Designing a nanobody against a DUF4325 domain-containing protein

The target was a DUF4325 domain-containing protein from Bacteroidota, or possibly one domain of it: MEIKFGHIGNSLGTRVLGKKFRLDIENALKNDEFVTFNFEGVRMISHSFSDECFAKLIEVVELKDLKKNSTFVNTNDIIKKTVSFTLKERMTKLYTA

The starting binder was a nanobody of 123 residues: QLQLQESGPGLVKPSETLSLTCTVSGGSVSADLVLWSWIRQPPGKGLEWIGHILIGGTPKYNPSLENRVTISVDTSKNQFSLKLSSVTAADTAVYYCARKGLSIVDPDDIDYRGQGTLVTVSS

Co-folded model of the target and the binder:
Amino acid sequence: MEIKFGHIGNSLGTRVLGKKFRLDIENALKNDEFVTFNFEGVRMISHSFSDECFAKLIEVVELKDLKKNSTFVNTNDIIKKTVSFTLKERMTKLYTA
Amino acid sequence: QLQLQESGPGLVKPSETLSLTCTVSGGSVSADLVLWSWIRQPPGKGLEWIGHILIGGTPKYNPSLENRVTISVDTSKNQFSLKLSSVTAADTAVYYCARKGLSIVDPDDIDYRGQGTLVTVSS
């Protein structure tokens, strides 16, 4: 499965859109399908989109399986930082006292 | 290449404090989305998680050990440490420091473990 985010536009901004993609990703990973996140043509994503689409995945998918069965391609520093920031917020709740 | 090296005394007397340091090279102990962890393997037994620390957060410990364990980070020396107080012979084990990567966007964010150091608790 390949998700071409650039077909939506050069920025991705809403939780509704993030949730829609997350449900597709969850279903693919449940069926042991490899998922490619392709950001060609995307300049940025919002914190809301990133949290809903990617950071919430760690609550429903084992991190080991997510890292094994998915990959990010054609990212930029803004996208990487946004995904990492929203992921860190949720990881802090999971892995600290 | 990121490397982890345990250091500290190999022999500790009962009731004293076991103190180990993990030196991180080829990367930063201040890295985001990393669990800096201590694990041990008693002779003839499986691996036991001791605890971990995420930079900027409060350490989390194995409930069976938590009243005796302190994990801390020294960013100036690029190290993190384990202290285990009031040791007994049951604390004899090979101790490992480890890095668990939490990033999903970095394909080079993989897990690392040190070679381990044997600590014997004996009179």
């Amino acid at each position: 499965m390949e998700i071409k985010f650039g077909h939506i536009g050069n920025s991705l901004g809403t939780r509704v859109l993030g949730k829609k993609f997350r449900l597709d990703i969850e279903n693919a990973l449940k069926n042991d399908e490899f998922v490619t996140f392709n950001f060609e043509g995307v300049r940025m994503i919002s914190h809301s989109f990133s949290d809903e689409c990617f950071a919430k995945l760690i609550e429903v998918v084992e991190l080991k399986d997510l890292k094994k069965n998915s990959t990010f391609v054609n990212t930029n520093d803004i996208i990487k930082k946004t995904v990492s920031f929203t992921l860190k917020e949720r990881m802090t709740k999971l892995y600290t006292a | 290449q990121l490397q982890l090296q345990e250091s500290g005394p190999g022999l500790v007397k009962p009731s004293e404090t076991l103190s180990l340091t993990c030196t991180v090279s080829g990367g930063s102990v201040s890295a985001d989305l990393v669990l800096w962890s201590w694990i041990r393997q008693p002779p003839g037994k499986g691996l036991e998680w001791i605890g971990h620390i995420l930079i900027g957060g409060t350490p989390k410990y194995n409930p069976s050990l938590e009243n005796r364990v302190t994990i801390s980070v020294d960013t100036s020396k690029n190290q993190f440490s384990l202290k285990l107080s009031s040791v007994t012979a049951a604390d004899t084990a090979v101790y490992y420091c480890a890095r668990k990567g939490l990033s999903i966007v970095d394909p080079d964010d993989i897990d690392y473990r040190g070679q381990g150091t044997l600590v014997t608790v004996s009179s």

The site was largely helical. The binder's third variable loop, CDR3, lay against a hydrophobic patch formed by target Leu63, Leu66, Phe72, Val83 and Leu87, with Lys64 and Lys67 alongside. CDR1 and CDR2 met the target's last stretch, including Lys88, Met91 and Tyr95. Residues are numbered sequentially along each chain, not by an antibody scheme. All structures and binding changes described here were computed, not observed in experiments.

The first variant, K100E, reversed the charge of binder Lys100, a CDR3 residue that only grazed target Tyr95. With K100E, predicted binding came out far stronger than for the starting design, and this became the running best. Glu100 made only marginal contact with target Lys64, so the likely benefit was longer-range attraction to a lysine-rich surface. CDR2 also adjusted: His52 hydrogen-bonded to the side chain of target Tyr95 instead of its backbone, and binder Leu54 moved from target Thr92 and Thr96 to Met91 and Tyr95.

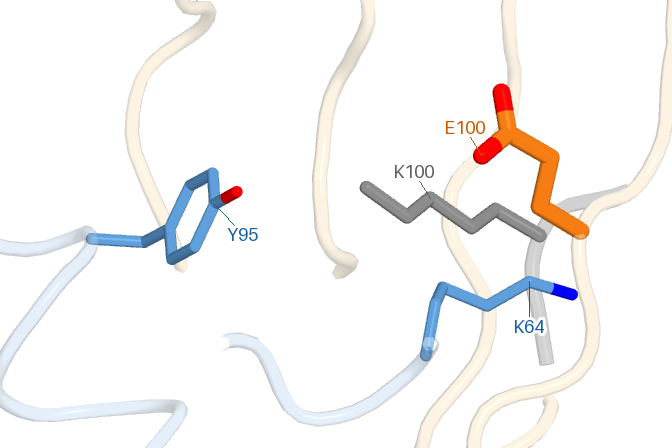
K100E is shown with the old side chain in gray, the new one in orange, and target Lys64 and Tyr95 in blue. Here and below, any dashes link polar atoms that lie close in one sampled model; only those that persist from model to model count as bonds in the text.

G101D added an acidic side chain at neighboring binder Gly101, whose backbone hydrogen-bonded to target Lys67. The sequence containing G101D was predicted to bind far more loosely than the running best. It could not be placed reliably on the target, leaving no contacts to interpret, but proximity to a lysine was evidently not enough to make an acid useful.

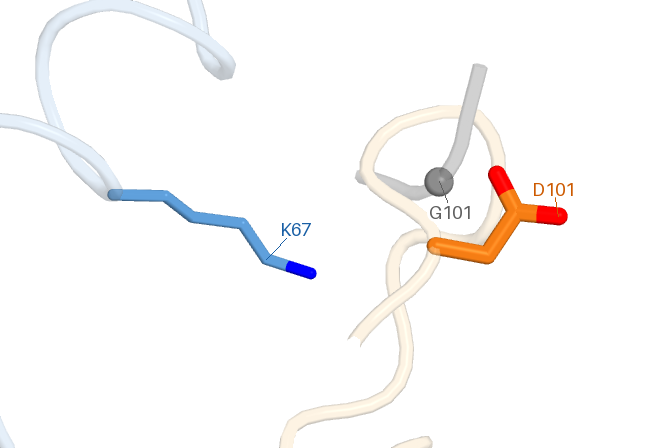
G101D is shown with target Lys67.

G101N put a neutral asparagine at the same glycine beside target Lys67. For this variant, the computed strength of binding shrank. The backbone hydrogen bond survived, but binder His52 returned to the backbone of target Tyr95, and binder Leu54 left that tyrosine. Since both replacements lost ground, the loop probably needed glycine's small size or backbone freedom.

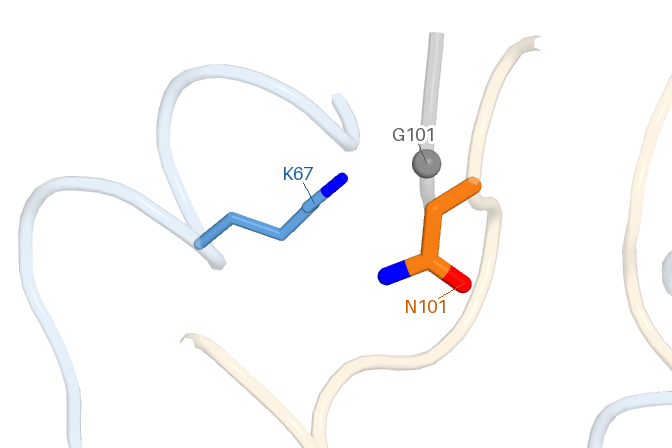
G101N is shown with target Lys67.

D32L/G101D combined the aspartate at binder position 101 with replacement of CDR1 Asp32, which formed a salt bridge with target Lys88. For the binder carrying both, modelled association was strongly disfavored relative to the running best. No dependable structure emerged. G101D had done similar damage alone, so the cost of removing the salt bridge remained unknown.

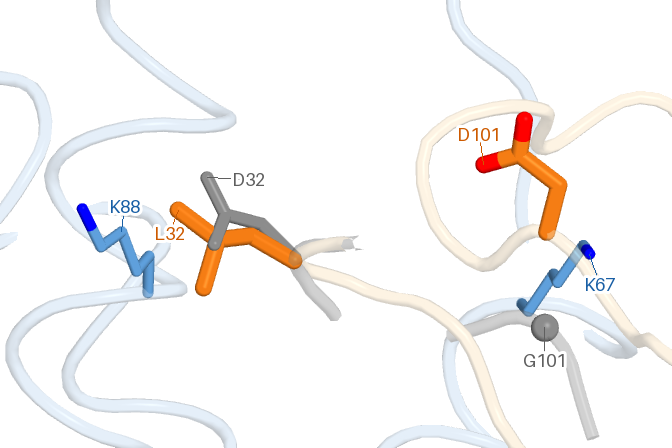
D32L/G101D is shown with target Lys67 and Lys88.

L35D replaced CDR1 Leu35, which rested against target Tyr95. In short, the prediction for L35D was much worse binding. The binder's position became uncertain, plausibly because a carboxylate gives up favorable interactions with water when pressed against an aromatic ring.

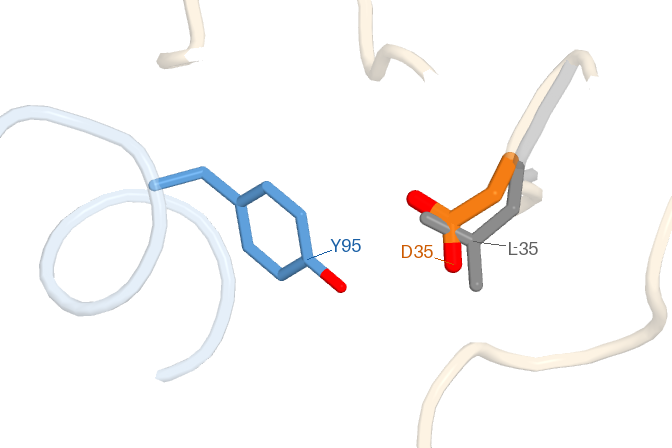
L35D, laid onto the earlier design's pose, is shown with target Tyr95.

G57W/I104M altered two loops. CDR2 Gly57 brushed target Tyr95 and Thr96, while CDR3 Ile104 nestled among target Leu66, Lys67, Phe72, Val83 and Leu87. The binder bearing this pair was predicted to engage the target far less tightly than the running best did, and it had no reliable placement. Tryptophan may have been too bulky, or flexible methionine a poor substitute for branched isoleucine; the effects could not be separated.

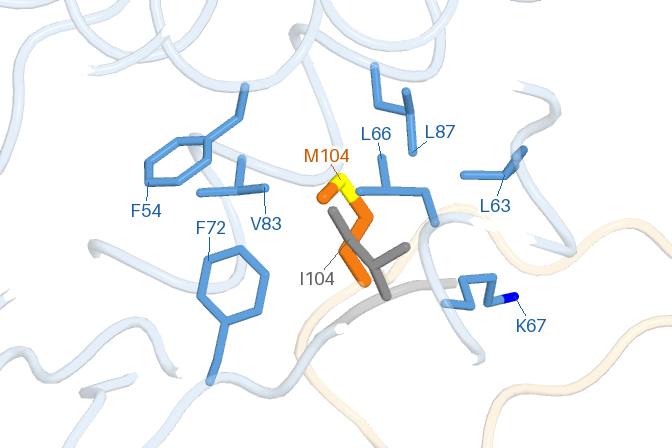
I104M is shown among target residues including Leu66, Phe72, Val83 and Leu87.

G56Q/G57T replaced two adjacent CDR2 glycines, the first lightly touching target Thr92 and Thr96, the second Tyr95 and Thr96. With G56Q/G57T, computed binding came out stronger, and both replacements joined K100E in the running best. Gln56 found no lasting partner, whereas Thr57 settled against target Thr92 and Tyr95. That added packing may have outweighed the loss of a hydrogen bond from binder Thr58 to the backbone of target Tyr95, although neither replacement was tested alone.

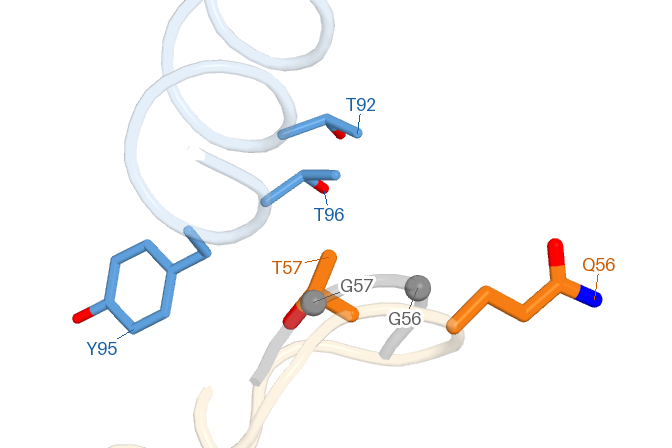
G56Q/G57T is shown with target Thr92, Tyr95 and Thr96.

L35V shortened the binder leucine that lay against target Tyr95 while keeping it hydrophobic. The sequence containing L35V bound far more loosely in the model. Val35 still reached the tyrosine, but binder His52 lost its hydrogen bond to it, and binder Leu33 lost target Leu87 and Met91. New contacts from binder Thr57 to target Thr96 and binder Leu102 to target Met91 did not compensate. Together with L35D, this suggested that leucine's length and shape helped seat the surrounding interface.

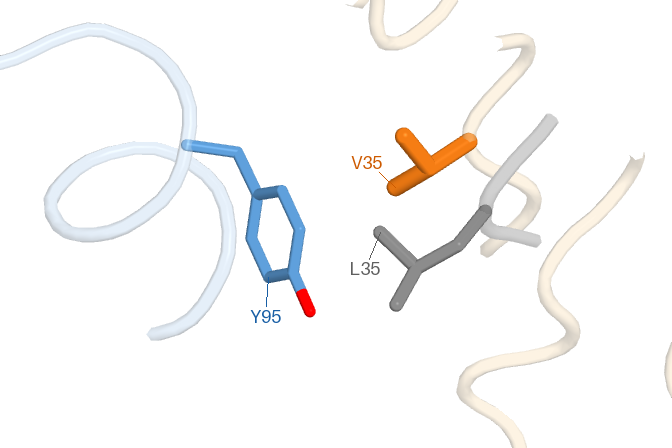
L35V is shown with target Tyr95.

T57L/K60V made CDR2 more hydrophobic at Thr57, which touched target Thr92 and Tyr95, and at binder Lys60, which also lay against that tyrosine. For this variant, predicted binding strength fell sharply. Both new side chains kept those partners, but binder Leu33 lost target Met91, and binder Ser103 lost its backbone hydrogen bond to target Lys67. The local contacts did not explain the drop; either replacement might have shifted the binder as a whole.

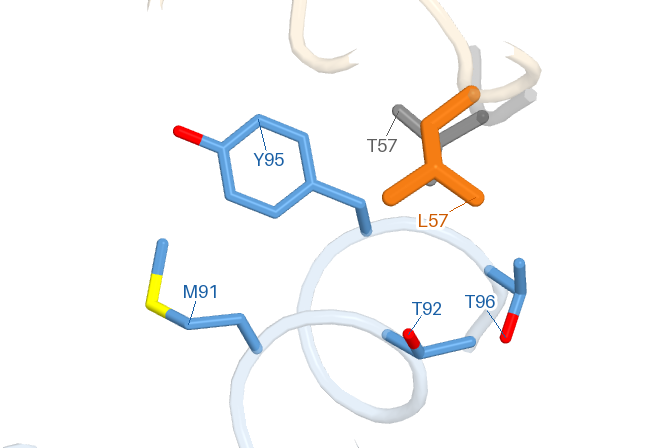
T57L is shown with target Met91, Thr92, Tyr95 and Thr96.

S103F placed an aromatic ring at CDR3 Ser103, whose backbone bonded to target Lys67. For the binder carrying S103F, computed association was heavily disfavored relative to the running best. No trustworthy arrangement was found. A backbone contact can still depend on its side chain, and phenylalanine may have left the loop too little room to adopt its bound shape.

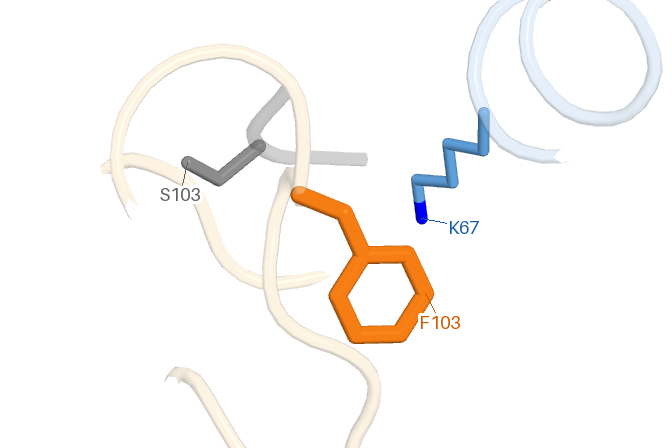
S103F is shown with target Lys67.

D111Y replaced CDR3 Asp111, the salt-bridge partner of target Lys64. The prediction for D111Y, briefly, was worse binding. Tyr111 made no persistent contact, and binder Leu102 also lost its contact with target Lys64. The aspartate probably both attracted the lysine and held it against the loop.

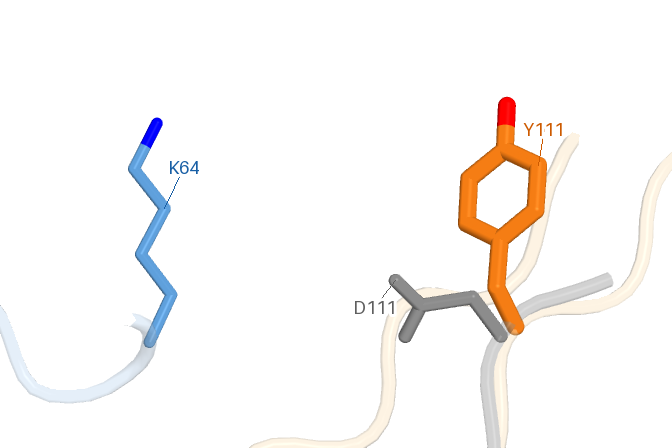
D111Y is shown with target Lys64.

V29I/Q56G enlarged CDR1 Val29 and restored glycine at CDR2 position 56; neither old residue touched the target consistently. The binder bearing this pair was expected to engage about as tightly as the running best, which was retained. Neither new residue made steady contact. Unless the two effects cancelled, Gln56 was dispensable, pointing to Thr57 as the likelier source of the earlier gain.

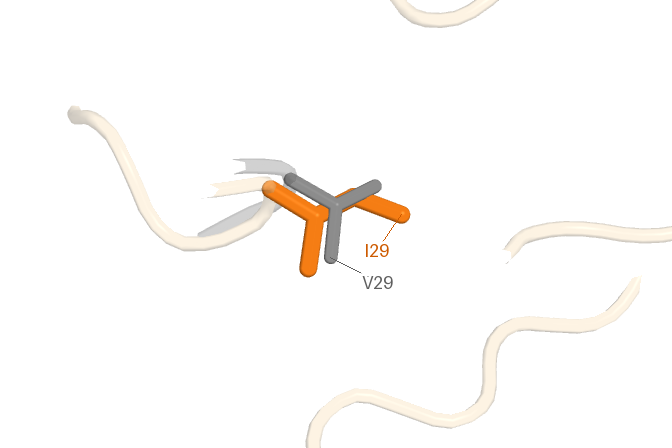
V29I is shown with no target residue close enough to be drawn.

K60W/D109V replaced binder Lys60, which lay against target Tyr95, and CDR3 Asp109, which held target Lys67 through a salt bridge and a backbone hydrogen bond. With K60W/D109V, modelled binding came out far weaker than for the running best, and the complex had no dependable geometry. Losing the charge pair or crowding the tyrosine with tryptophan could each have been responsible.

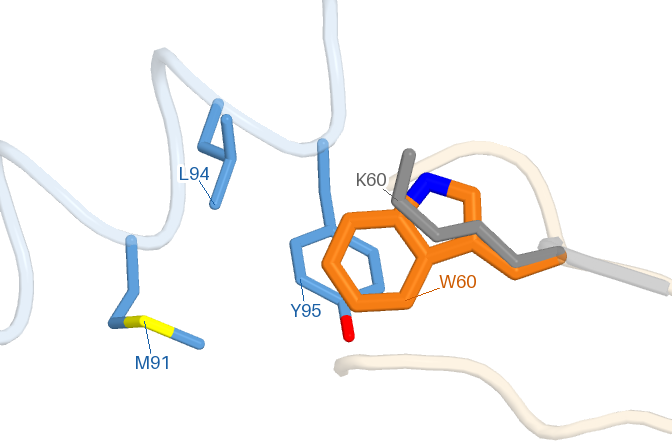
K60W, laid onto the earlier design's pose, is shown with target Met91, Leu94 and Tyr95.

T57R/V105I enlarged binder Thr57, beside target Thr92 and Tyr95, and CDR3 Val105, against target Phe72, Lys80 and Val83. The sequence containing both was predicted to bind more loosely. Yet Arg57 additionally reached target Thr96 and Ala97, Ile105 added target Thr75 and Ile79, and CDR2 gained hydrogen bonds to the target's backbone. Meanwhile binder Leu54, Leu102 and Ile104 lost target Met91, Lys64 and Lys67, respectively. Gains at the edges may have come at the expense of the central fit, though the responsible replacement was unclear.

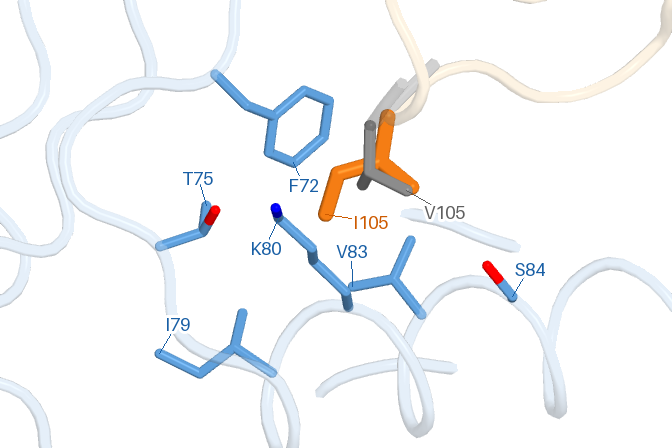
V105I is shown with target Phe72, Thr75, Ile79, Lys80, Val83 and Ser84.

E100R put a positive charge in place of binder Glu100, which skimmed target Lys64. For the E100R variant, computed binding strength shrank greatly. Arg100 only brushed target Leu63 and Tyr95. Binder His52 reverted to the tyrosine's backbone, and binder Leu54 lost target Met91 and Tyr95. With lysine and arginine both far behind glutamate, repulsion from the nearby target lysines was a likely explanation.

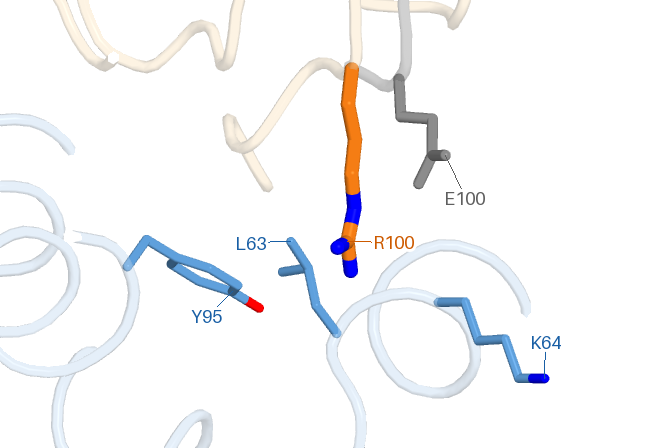
E100R is shown with target Leu63, Lys64 and Tyr95.

L33M replaced CDR1 Leu33, which sat among target Ser84, Leu87, Lys88 and Met91. Put simply, the model expected worse binding. Met33 kept the other partners but lost target Ser84, and binder Thr57 slipped off target Thr92. Branched leucine probably fitted this helical face better than the more flexible methionine.

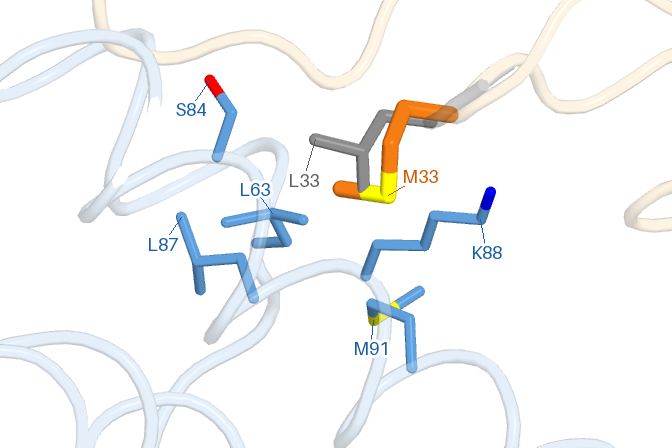
L33M is shown with target Leu63, Ser84, Leu87, Lys88 and Met91.

E100R/G101N changed binder Glu100, near target Lys64, together with binder Gly101, whose backbone bonded to target Lys67. The binder bearing this pair was predicted to engage far less tightly than the running best did. Its placement was too uncertain to read contacts from. Each replacement had been unfavorable alone, and charge repulsion may have compounded a less adaptable loop.

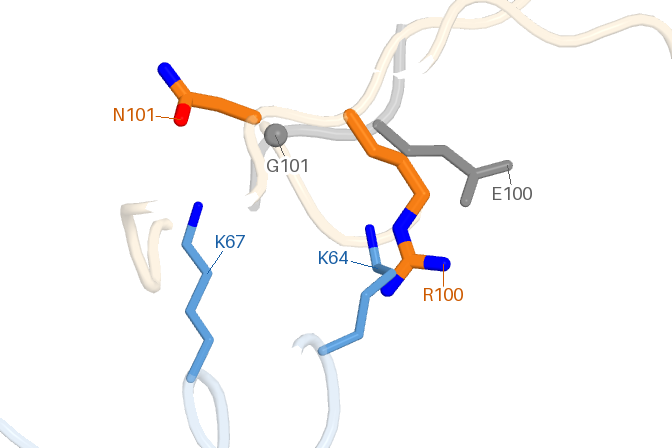
E100R/G101N, laid onto the earlier design's pose, is shown with target Lys64 and Lys67.

The best design overall carried G56Q/G57T/K100E, with a confidently modelled interface and far stronger predicted binding than the start: QLQLQESGPGLVKPSETLSLTCTVSGGSVSADLVLWSWIRQPPGKGLEWIGHILIQTTPKYNPSLENRVTISVDTSKNQFSLKLSSVTAADTAVYYCAREGLSIVDPDDIDYRGQGTLVTVSS

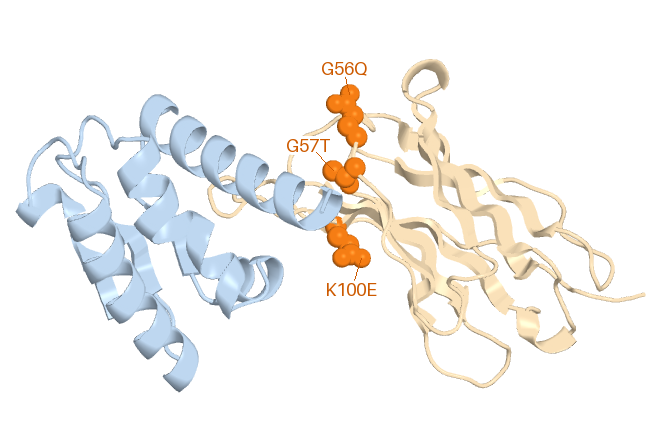
The final complex is shown with the target in pale blue, the binder in pale orange, and the side chains of G56Q/G57T/K100E as orange spheres.

The predictions favored a binder that met this target's lysines with well-placed acids: Glu100 near target Lys64, Asp111 paired with that lysine, Asp109 with target Lys67, and Asp32 with target Lys88. The last two acids were never replaced alone, so their importance was less certain. Positive charge at binder position 100 was strongly disfavored. Where CDR3 bonded to target Lys67 through the backbones of Gly101 and Ser103, those small residues were preferred to every larger one tried, even an acid.

Hydrophobic contact was carried by binder Leu33 against the target's last helix, and by binder Leu102, Ile104 and Val105 on the patch around target Leu63, Phe72 and Val83. Around target Tyr95, the favored arrangement had binder Leu35, Leu54 and Lys60 for packing, His52 for a hydrogen bond, and a modestly sized Thr57. The predictions argued against shortening or charging Leu35, swapping Leu33 for methionine and, on the weaker evidence of paired replacements, putting anything bulkier than threonine at position 57.